Scientist: The target is a bacterial tail assembly chaperone: MEKILYIDGKPVKLKSTGAFMLRYKQQFHRDALKDLYKLQEAVEEETNEETGETVQIIKDIEALNLEIFFDMIWTLAKTANPQIPPAMEWLDTFDEFPLEEILPEALKLIMASMGSTVESKKK

The starting design is a 65-residue minibinder: DPTFTFEANVEGMTFEEFEDTLDEMLKKYEKKHPKLKEKDREIHKESFIAALIIFFLNYLMEQLQ

The two are predicted to dock like this:
């Protein structure tokens, strides 16, 4: 799956394949799933008083290490263009890097490449 | 002043359902707090990112089961 985003007015191609998690591990020497699982520790459950449903929240977003998401985005960009520099150098080429606009699109690509839907099994 | 917090059950949501839910919650928050539109965009960005993290972590846990 591929997509072109405009980041800081520049066209950036992002690509995800079934190899995404392995490629991340090869580049950063860390397991992406283990790093994401550590973020789960910041997720708390509360009961919504109006509906009685349990909801999930993160009360202290500033304590989260968001580095993994920048590394995941770089991994997508590196997959599309193997010539880009290492993650920090690449990120430094942008004056603005609006994570709130980029992350949704990056996550969509990753989820699609993981075979995210089991729609044939709904029944 | 008050900050936006994403408070929804994301279990079984598609990404489109999550995006629609989040957009509705942000619109309701901004309507209640009209004085906070521009200065609080940075705060809303962090809350939006937190919501994405919650959704994605739930998605991964559903895939591992």
């Amino acid at each position: 799956m591929e997509k072109i985003l405009y980041i800081d007015g520049k066209p950036v191609k992002l690509k995800s394949t079934g190899a995404f998690m392995l490629r991340y591990k090869q580049q950063f020497h860390r397991d992406a799933l283990k790093d994401l699982y550590k973020l789960q520790e910041a997720v708390e459950e509360e009961t919504n008083e109006e509906t009685g449903e349990t909801v999930q929240i993160i009360k202290d977003i500033e304590a989260l290490n968001l580095e993994i998401f920048f590394d995941m985005i770089w991994t997508l960009a590196k997959t599309a263009n193997p010539q880009i520099p290492p993650a920090m150098e690449w990120l430094d080429t942008f004056d603005e890097f609006p994570l709130e606009e980029i992350l949704p699109e990056a996550l969509k690509l990753i989820m699609a490449s993981m075979g995210s839907t089991v729609e044939s099994k709904k029944k | 002043d008050p900050t936006f917090t994403f408070e929804a059950n994301v279990e079984g949501m598609t990404f489109e359902e999550f995006e629609d839910t989040l957009d509705e919650m942000l619109k309701k928050y901004e309507k209640k707090h009209p004085k906070l539109k521009e200065k609080d965009r940075e705060i809303h960005k962090e809350s939006f990112i937190a919501a994405l993290i919650i959704f994605f972590l739930n998605y991964l846990m559903e895939q591992l089961q």

Where do they meet?

Colleague: The binder's second helix lies across a hydrophobic target surface that includes Leu36, Phe69, Leu107 and Met111, bordered by charged Glu62, Glu100 and Lys108. Its first helix and an early loop also touch the target. Every structure and binding outcome here is computed rather than measured.

Scientist: What happens to affinity with Leu26→Phe + Lys45→Arg in the binder?

Colleague: Predicted affinity rises, and this becomes the baseline. Arg45 keeps lysine's salt bridge to target Glu100, while neither residue at 26 makes steady contact. The binder's loop gains hydrogen bonds to the backbone of target Thr54 and Gln56. These may help, but neither mutation can be credited alone.

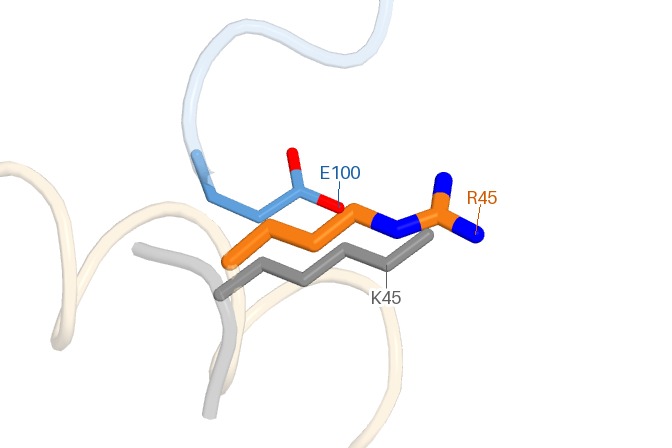
Lys45→Arg beside target Glu100, with the old side chain gray, the new one orange and the target blue. Here and below, any dashes link polar atoms that lie close in one sampled model; the discussion ignores those that don't recur across predictions.

Scientist: How does Glu46→Asp + Gln63→Leu change engagement?

Colleague: Modelled engagement weakens, so the baseline stays. Asp46 still touches target Ile61, and Leu63 newly reaches target Met114, but the binder's loop loses packing against target Ile57. The contacts offer no clear explanation.

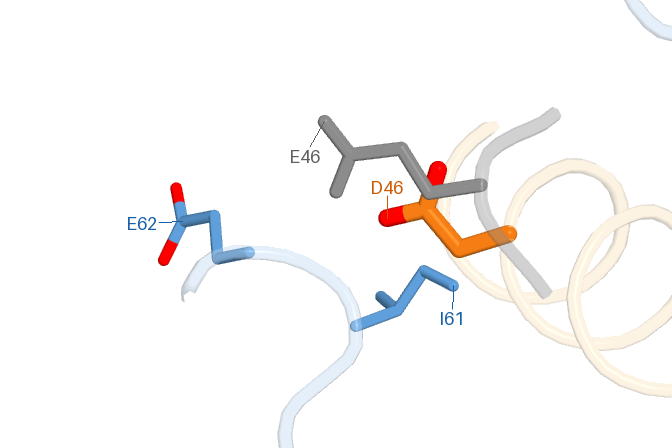
Glu46→Asp with target Ile61 and Glu62.

Scientist: Does Asn9→Tyr + Arg45→Lys + Leu64→Ile leave affinity intact?

Colleague: No, predicted affinity drops sharply. Tyr9 loses asparagine's hydrogen bond to the backbone of target Thr54, and Ile64 loses leucine's contact with target Tyr37. Lys45 retains the salt bridge, so the other mutations look more suspect.

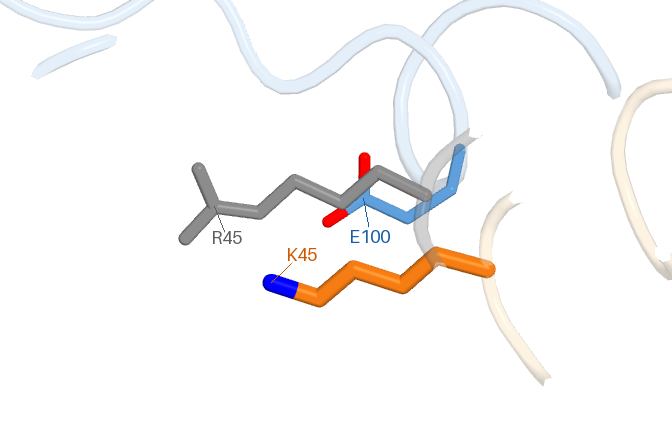
Arg45→Lys beside target Glu100.

Scientist: How does Phe15→Glu + Glu46→Pro + Leu52→Phe alter recognition?

Colleague: Modelled recognition worsens greatly, and the binder shifts. Phe15 rests on target Pro104, Lys108 and Met111, whereas glutamate reaches only target Ala112. Pro46 loses target Ile61, and Phe52 loses target Leu103 and Leu107. A charge replacing a hydrophobic ring and a proline within a helix are both plausible liabilities.

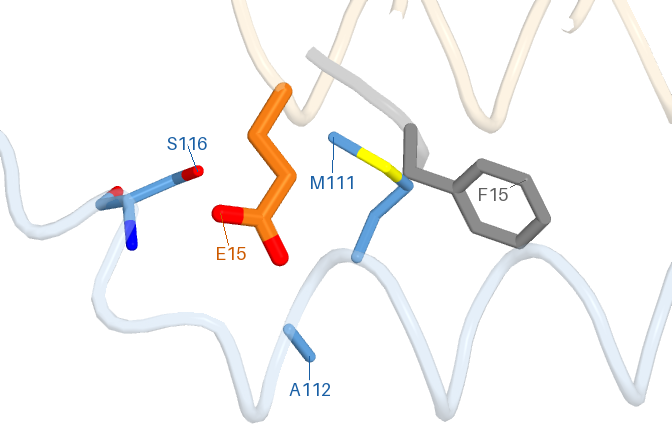
Phe15→Glu near target Met111, Ala112 and Ser116, with the old binder laid onto the new pose.

Scientist: Does Tyr59→Trp + Met61→Arg make a better or worse binder?

Colleague: Neither; it is predicted to be comparable, and the baseline stays. Trp59 packs against target Met111 and Met114 as tyrosine does, without its hydrogen bond to the target backbone. Binder Met61 only grazes target Tyr37 and Gln40, so there is probably little for arginine to lose.

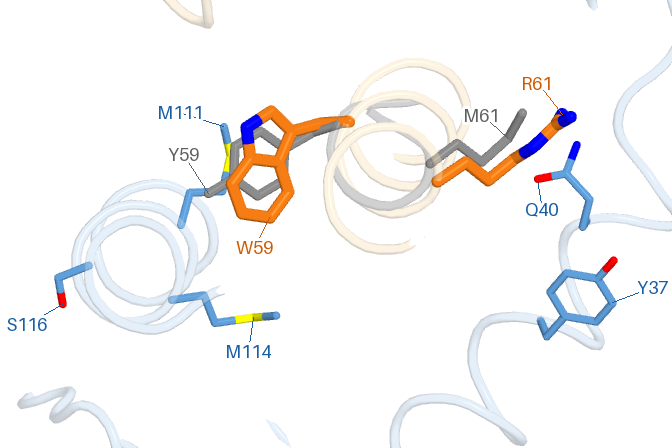
Tyr59→Trp + Met61→Arg with target Tyr37, Gln40, Met111, Met114 and Ser116.

Scientist: What does Pro34→Ala + Glu42→Lys + Glu46→Asp do to affinity?

Colleague: Predicted affinity rises substantially, giving a new baseline. Lys42 forms a salt bridge with target Glu62, where glutamate has no steady contact. Asp46 stays against target Ile61, though near that same negative charge. Ala34 is off the interface but may favor the first helix more than proline does. The binder shifts, bringing its Phe18 onto target Leu107. The charge pairing is an appealing explanation, but it isn't isolated.

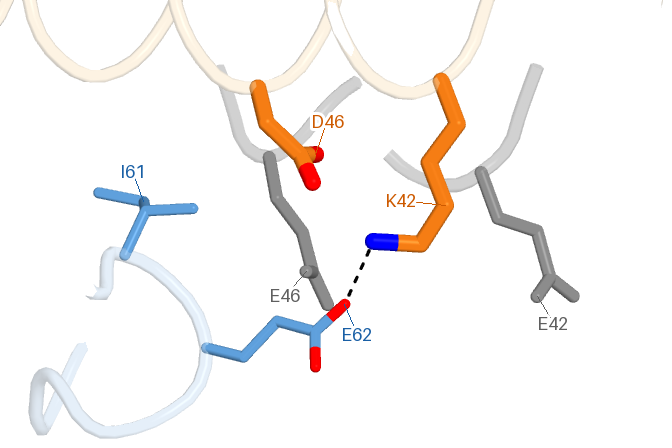
Glu46→Asp + Glu42→Lys with target Ile61 and Glu62.

Scientist: What does Phe26→His + Arg45→Asn do to engagement?

Colleague: Modelled engagement is essentially unchanged, so neither is kept. In the baseline, Phe26 now lies against target Glu101 and Pro104. Histidine preserves that packing and adds a hydrogen bond to the glutamate. Asn45 touches target Glu100, as arginine does, and hydrogen-bonds to it. Polar side chains seem to suit this acidic edge.

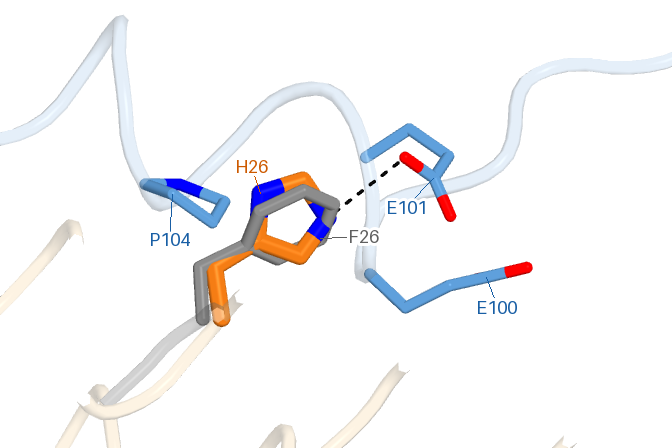
Phe26→His with target Glu100, Glu101 and Pro104.

Scientist: Is affinity preserved with Ala50→Leu + Ile53→Met + Gln63→Leu?

Colleague: No, predicted affinity falls steeply. Leu50 reaches beyond target Ile58 to Val43 and Leu64, and Met53 beyond target Phe69 to hydrophobic neighbors including Leu36 and Leu103. Position 63 remains marginal. Yet the binder shifts, and its first helix loses contacts with target Leu107 and Lys108. The added bulk may prevent it from seating properly.

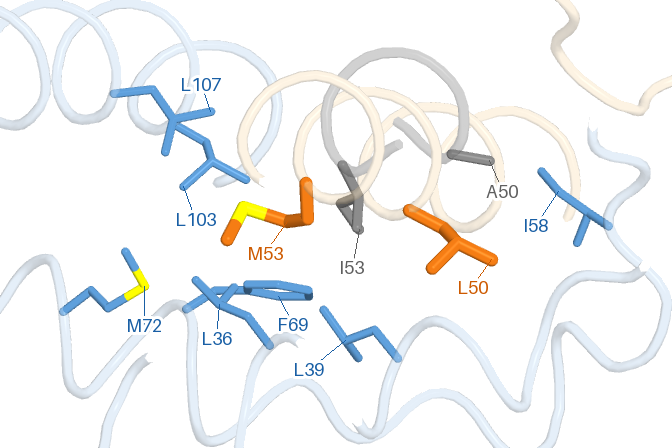
Ile53→Met + Ala50→Leu with target Leu36, Leu39, Ile58, Phe69, Met72, Leu103 and Leu107.

Scientist: How does recognition respond to Phe48→Met + Ile49→Met + Leu57→Val?

Colleague: Modelled recognition is about the same, and the baseline stands. Met48 loosens contact with target Glu100, while Met49 extends from it to target Ile61, Leu66, Leu99 and Leu103. Val57 gives up target Leu36 but keeps Leu39 and Gln40. All remain hydrophobic, and gains may offset losses.

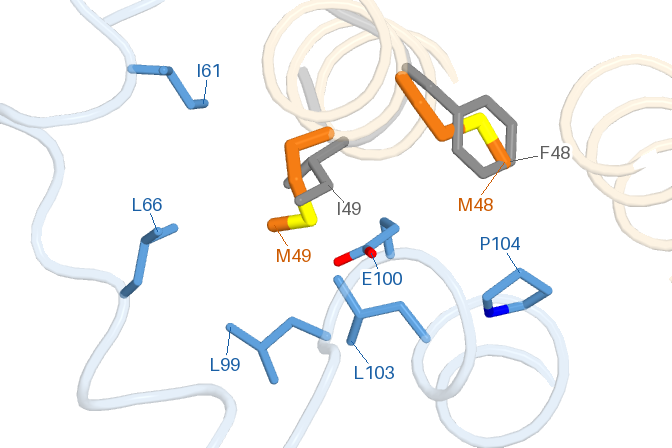
Ile49→Met + Phe48→Met with target Ile61, Leu66, Leu99, Glu100, Leu103 and Pro104.

Scientist: Is the binder better or worse with Asp20→Asn + Arg45→Gln?

Colleague: Neither; the prediction is comparable, so they aren't adopted. Position 20 has no steady contact either way. Gln45 keeps the packing against target Glu100 and adds a hydrogen bond, again suggesting that this baseline needs no positive charge there.

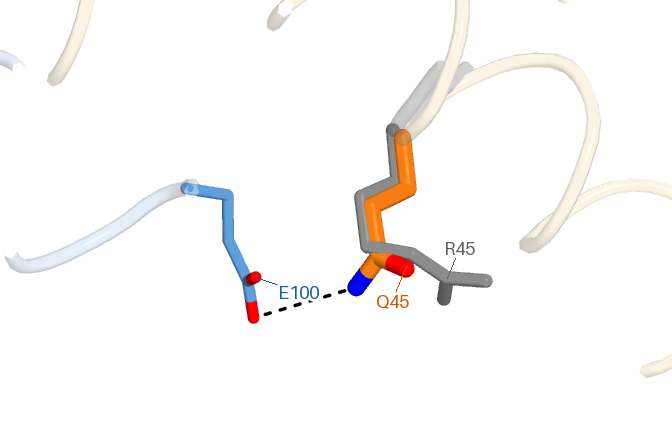
Arg45→Gln beside target Glu100.

Scientist: What happens to affinity with Tyr29→Glu + Lys42→Gly + Phe56→Leu?

Colleague: Predicted affinity falls heavily. Glu29 loses tyrosine's packing against target Glu100, and Gly42 removes the salt bridge to target Glu62. Leu56 keeps target Leu107 and Met111 but loses the ring's contacts with target Leu36, Phe69 and Ile110. Leucine seems too small to span that patch, though any of these losses could matter.

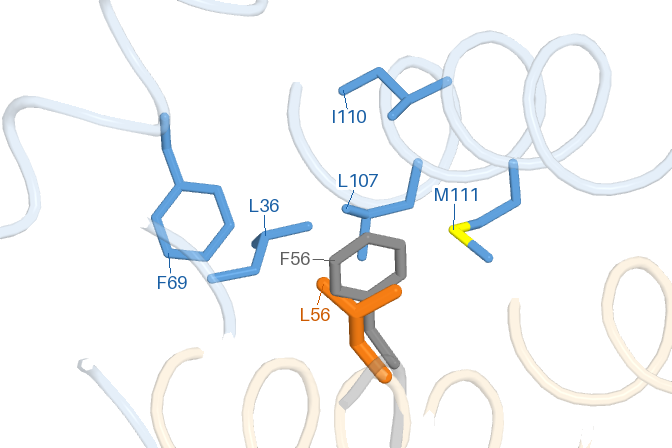
Phe56→Leu with target Leu36, Phe69, Leu107, Ile110 and Met111.

Scientist: How does Ile49→Gln + Leu57→Gln + Leu60→Glu affect engagement?

Colleague: Modelled engagement weakens greatly, and the binder shifts. Gln49 moves from target Glu100 in among target Phe69, Leu99 and Leu103. Gln57 loses target Leu39 but hydrogen-bonds to target Gln40 and the Leu36 backbone. Glu60 loses target Leu33 and Leu36. The new bonds probably cannot repay the cost of taking polar groups out of water onto this oily surface.

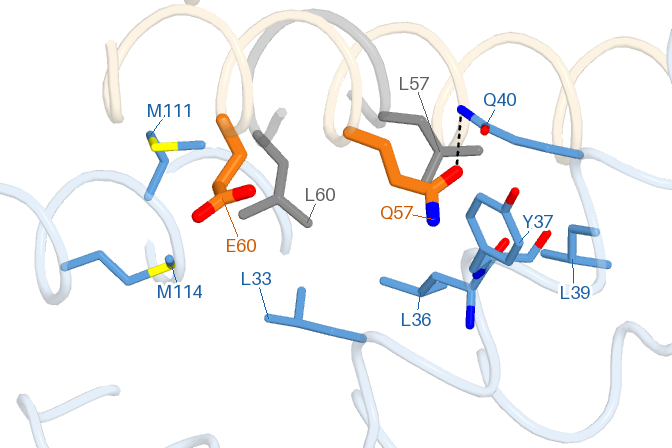
Leu57→Gln + Leu60→Glu with target Leu33, Leu36, Tyr37, Leu39, Gln40, Met111 and Met114.

Scientist: Does affinity hold with Phe15→Gln + Phe18→Val + Phe48→Lys?

Colleague: No, the predicted drop is large. Gln15 keeps target Ala112 but loses Met1, Lys108 and Met111, and Val18 no longer reaches target Leu107. Lys48 swaps packing on target Glu100 for a hydrogen bond to its backbone. Removing these rings likely strips too much hydrophobic cover from the target helix.

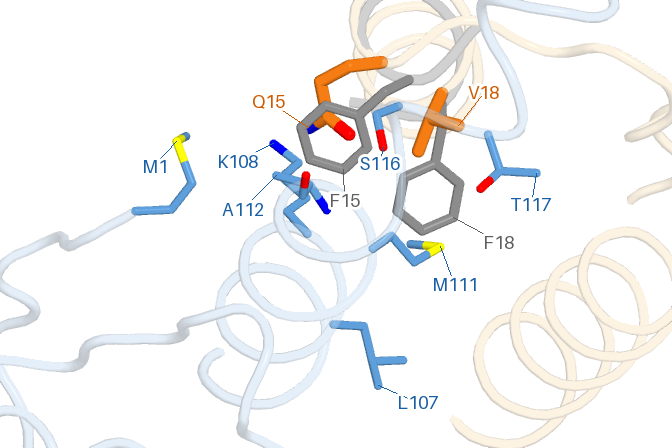
Phe15→Gln + Phe18→Val with target Met1, Leu107, Lys108, Met111, Ala112, Ser116 and Thr117.

Scientist: How does Glu7→Val + Leu52→Phe change recognition?

Colleague: Modelled recognition is much worse, even though Val7 removes a negative charge near target Glu53. Phe52 keeps target Leu103 and Pro104 and adds Leu107, but binder Phe18 and Leu22 lose that leucine, and binder Phe26 loses the proline. The ring may be crowding out the first helix.

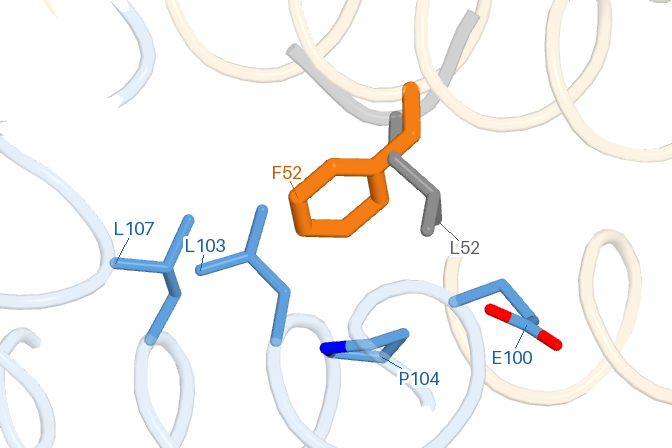
Leu52→Phe with target Glu100, Leu103, Pro104 and Leu107.

Scientist: Does Glu19→Arg + Tyr29→Trp + Ala50→Met give a better or worse binder?

Colleague: A far worse one, by prediction. Arg19 still touches target Lys108, now positive against positive, and Trp29 stays on target Glu100. Met50 adds target Val43 and Leu64, but the binder shifts and its Lys42 loses the salt bridge. Bulk at 50 is suspect again, as is the charge reversal.

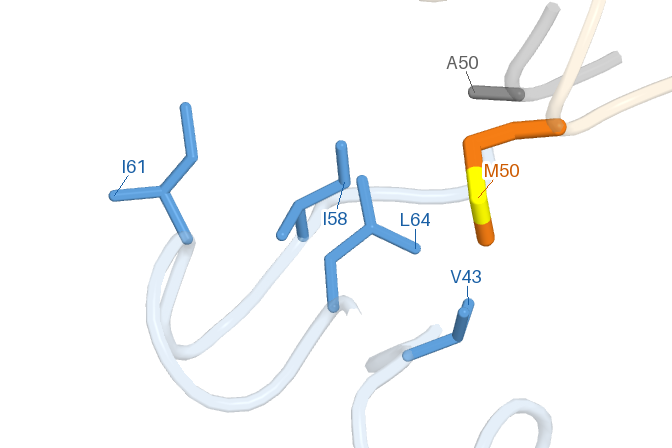
Ala50→Met with target Val43, Ile58, Ile61 and Leu64.

Scientist: Where does affinity go with Glu7→Tyr + Phe15→Tyr?

Colleague: Predicted affinity holds steady, and the baseline remains. Tyr15 keeps target Met111 and Ala112, loses target Met1 and trades packing on target Lys108 for a backbone hydrogen bond. Retaining a ring seems sufficient. Tyr7 leaves target Glu53 with no evident effect, which points toward Phe52 as the problem in the Glu7→Val trial.

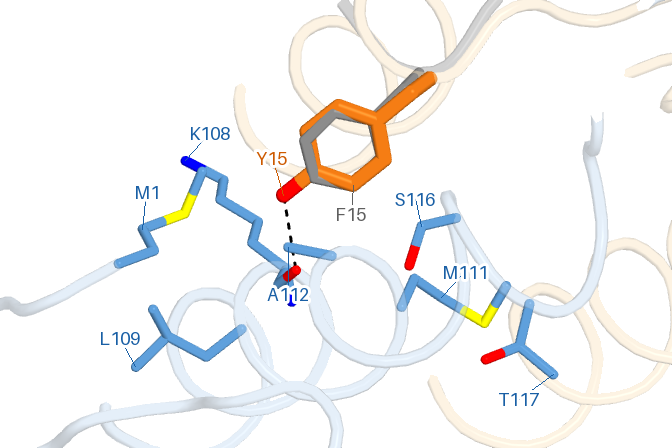
Phe15→Tyr with target Met1, Lys108, Leu109, Met111, Ala112, Ser116 and Thr117.

Scientist: How would Phe26→Leu + Leu57→Phe change engagement?

Colleague: Modelled engagement weakens sharply. Leu26 loses target Glu101 and Pro104 and merely brushes Glu100. Phe57 exchanges target Leu39 for Tyr37. The binder shifts, breaking the salt bridge to target Glu62. Losing a ring at 26 or crowding 57 could each be responsible.

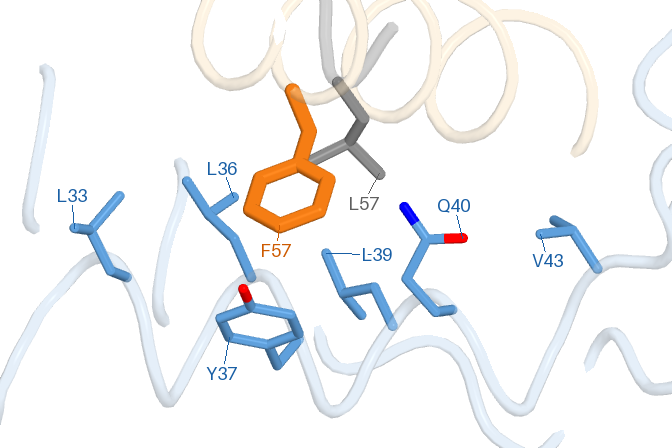
Leu57→Phe with target Leu33, Leu36, Tyr37, Leu39, Gln40 and Val43.

Scientist: Does Glu19→Lys + Leu52→Met leave affinity intact?

Colleague: No, predicted affinity drops a long way. Both keep their partners: target Lys108 for position 19, and target Leu103 and Pro104 for 52. However, binder Phe18 and Leu22 again lose target Leu107. Charge repulsion at 19 or a poorer fit at 52 might loosen the first helix.

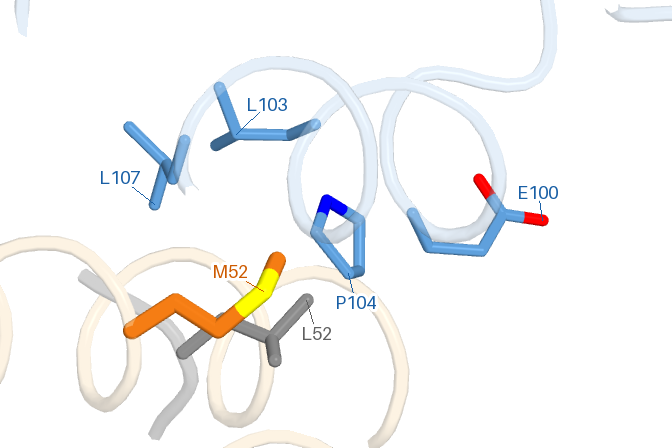
Leu52→Met with target Glu100, Leu103, Pro104 and Leu107.

Scientist: How does Lys42→Ser + Phe56→His + Met61→Gln alter recognition?

Colleague: Modelled recognition worsens. Ser42 loses the salt bridge to target Glu62, and Gln61 loosens contact with target Tyr37. The smaller, more polar His56 loses target Leu36, Phe69 and Ile110, just as leucine does. Since binder positions 42 and 56 change together in both trials, their effects can't be separated.

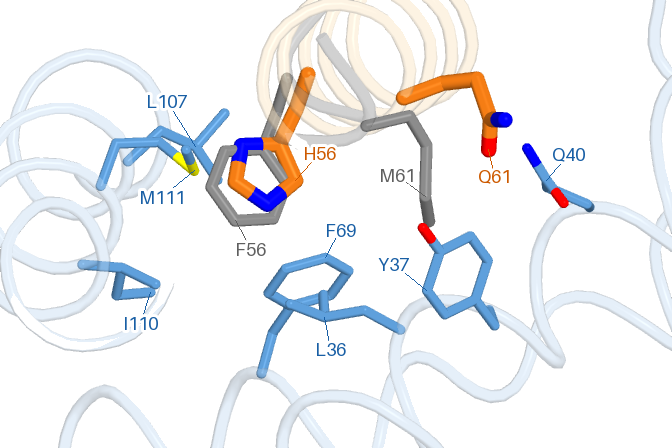
Phe56→His + Met61→Gln with target Leu36, Tyr37, Gln40, Phe69, Leu107, Ile110 and Met111.

Scientist: Which design comes out best overall?

Colleague: The baseline carrying Leu26→Phe + Pro34→Ala + Glu42→Lys + Lys45→Arg + Glu46→Asp. It is predicted to bind far better than the start, with a confidently modelled interface: DPTFTFEANVEGMTFEEFEDTLDEMFKKYEKKHAKLKEKDRKIHRDSFIAALIIFFLNYLMEQLQ

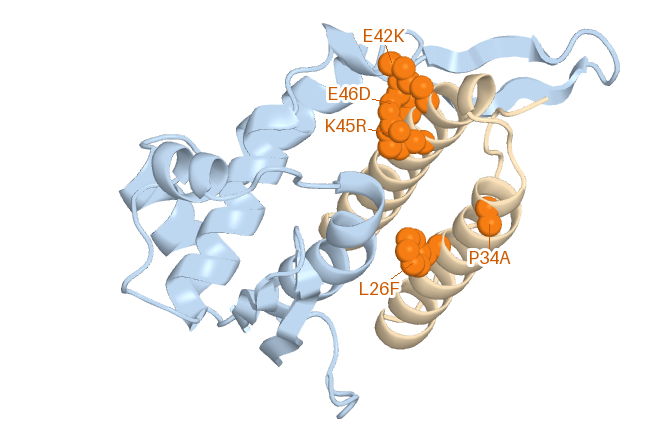
The final complex, with the target pale blue, the binder pale orange and side chains that differ from the start as orange spheres.

Scientist: So what does this target want from a binder?

Colleague: The predictions favor a closely fitted hydrophobic face, although the mutations come in groups, so each preference is an inference. On the binder's second helix, that means phenylalanine at 56 spanning target Leu36, Phe69 and Leu107, leucine at 52, small alanine at 50, and aliphatic side chains at 49, 53, 57 and 60. On the first helix, they favor rings at 15 and 18 over target Met111, and phenylalanine or histidine at 26 against target Pro104.

Around the edge, they favor lysine at binder position 42 facing target Glu62, and glutamate at 19 beside target Lys108. Binder position 45 accepts arginine, asparagine or glutamine near target Glu100. They disfavor polar groups in the hydrophobic center, positive charge at 19, and extra bulk at 50 or 52, where added contacts can come at the expense of the first helix's fit.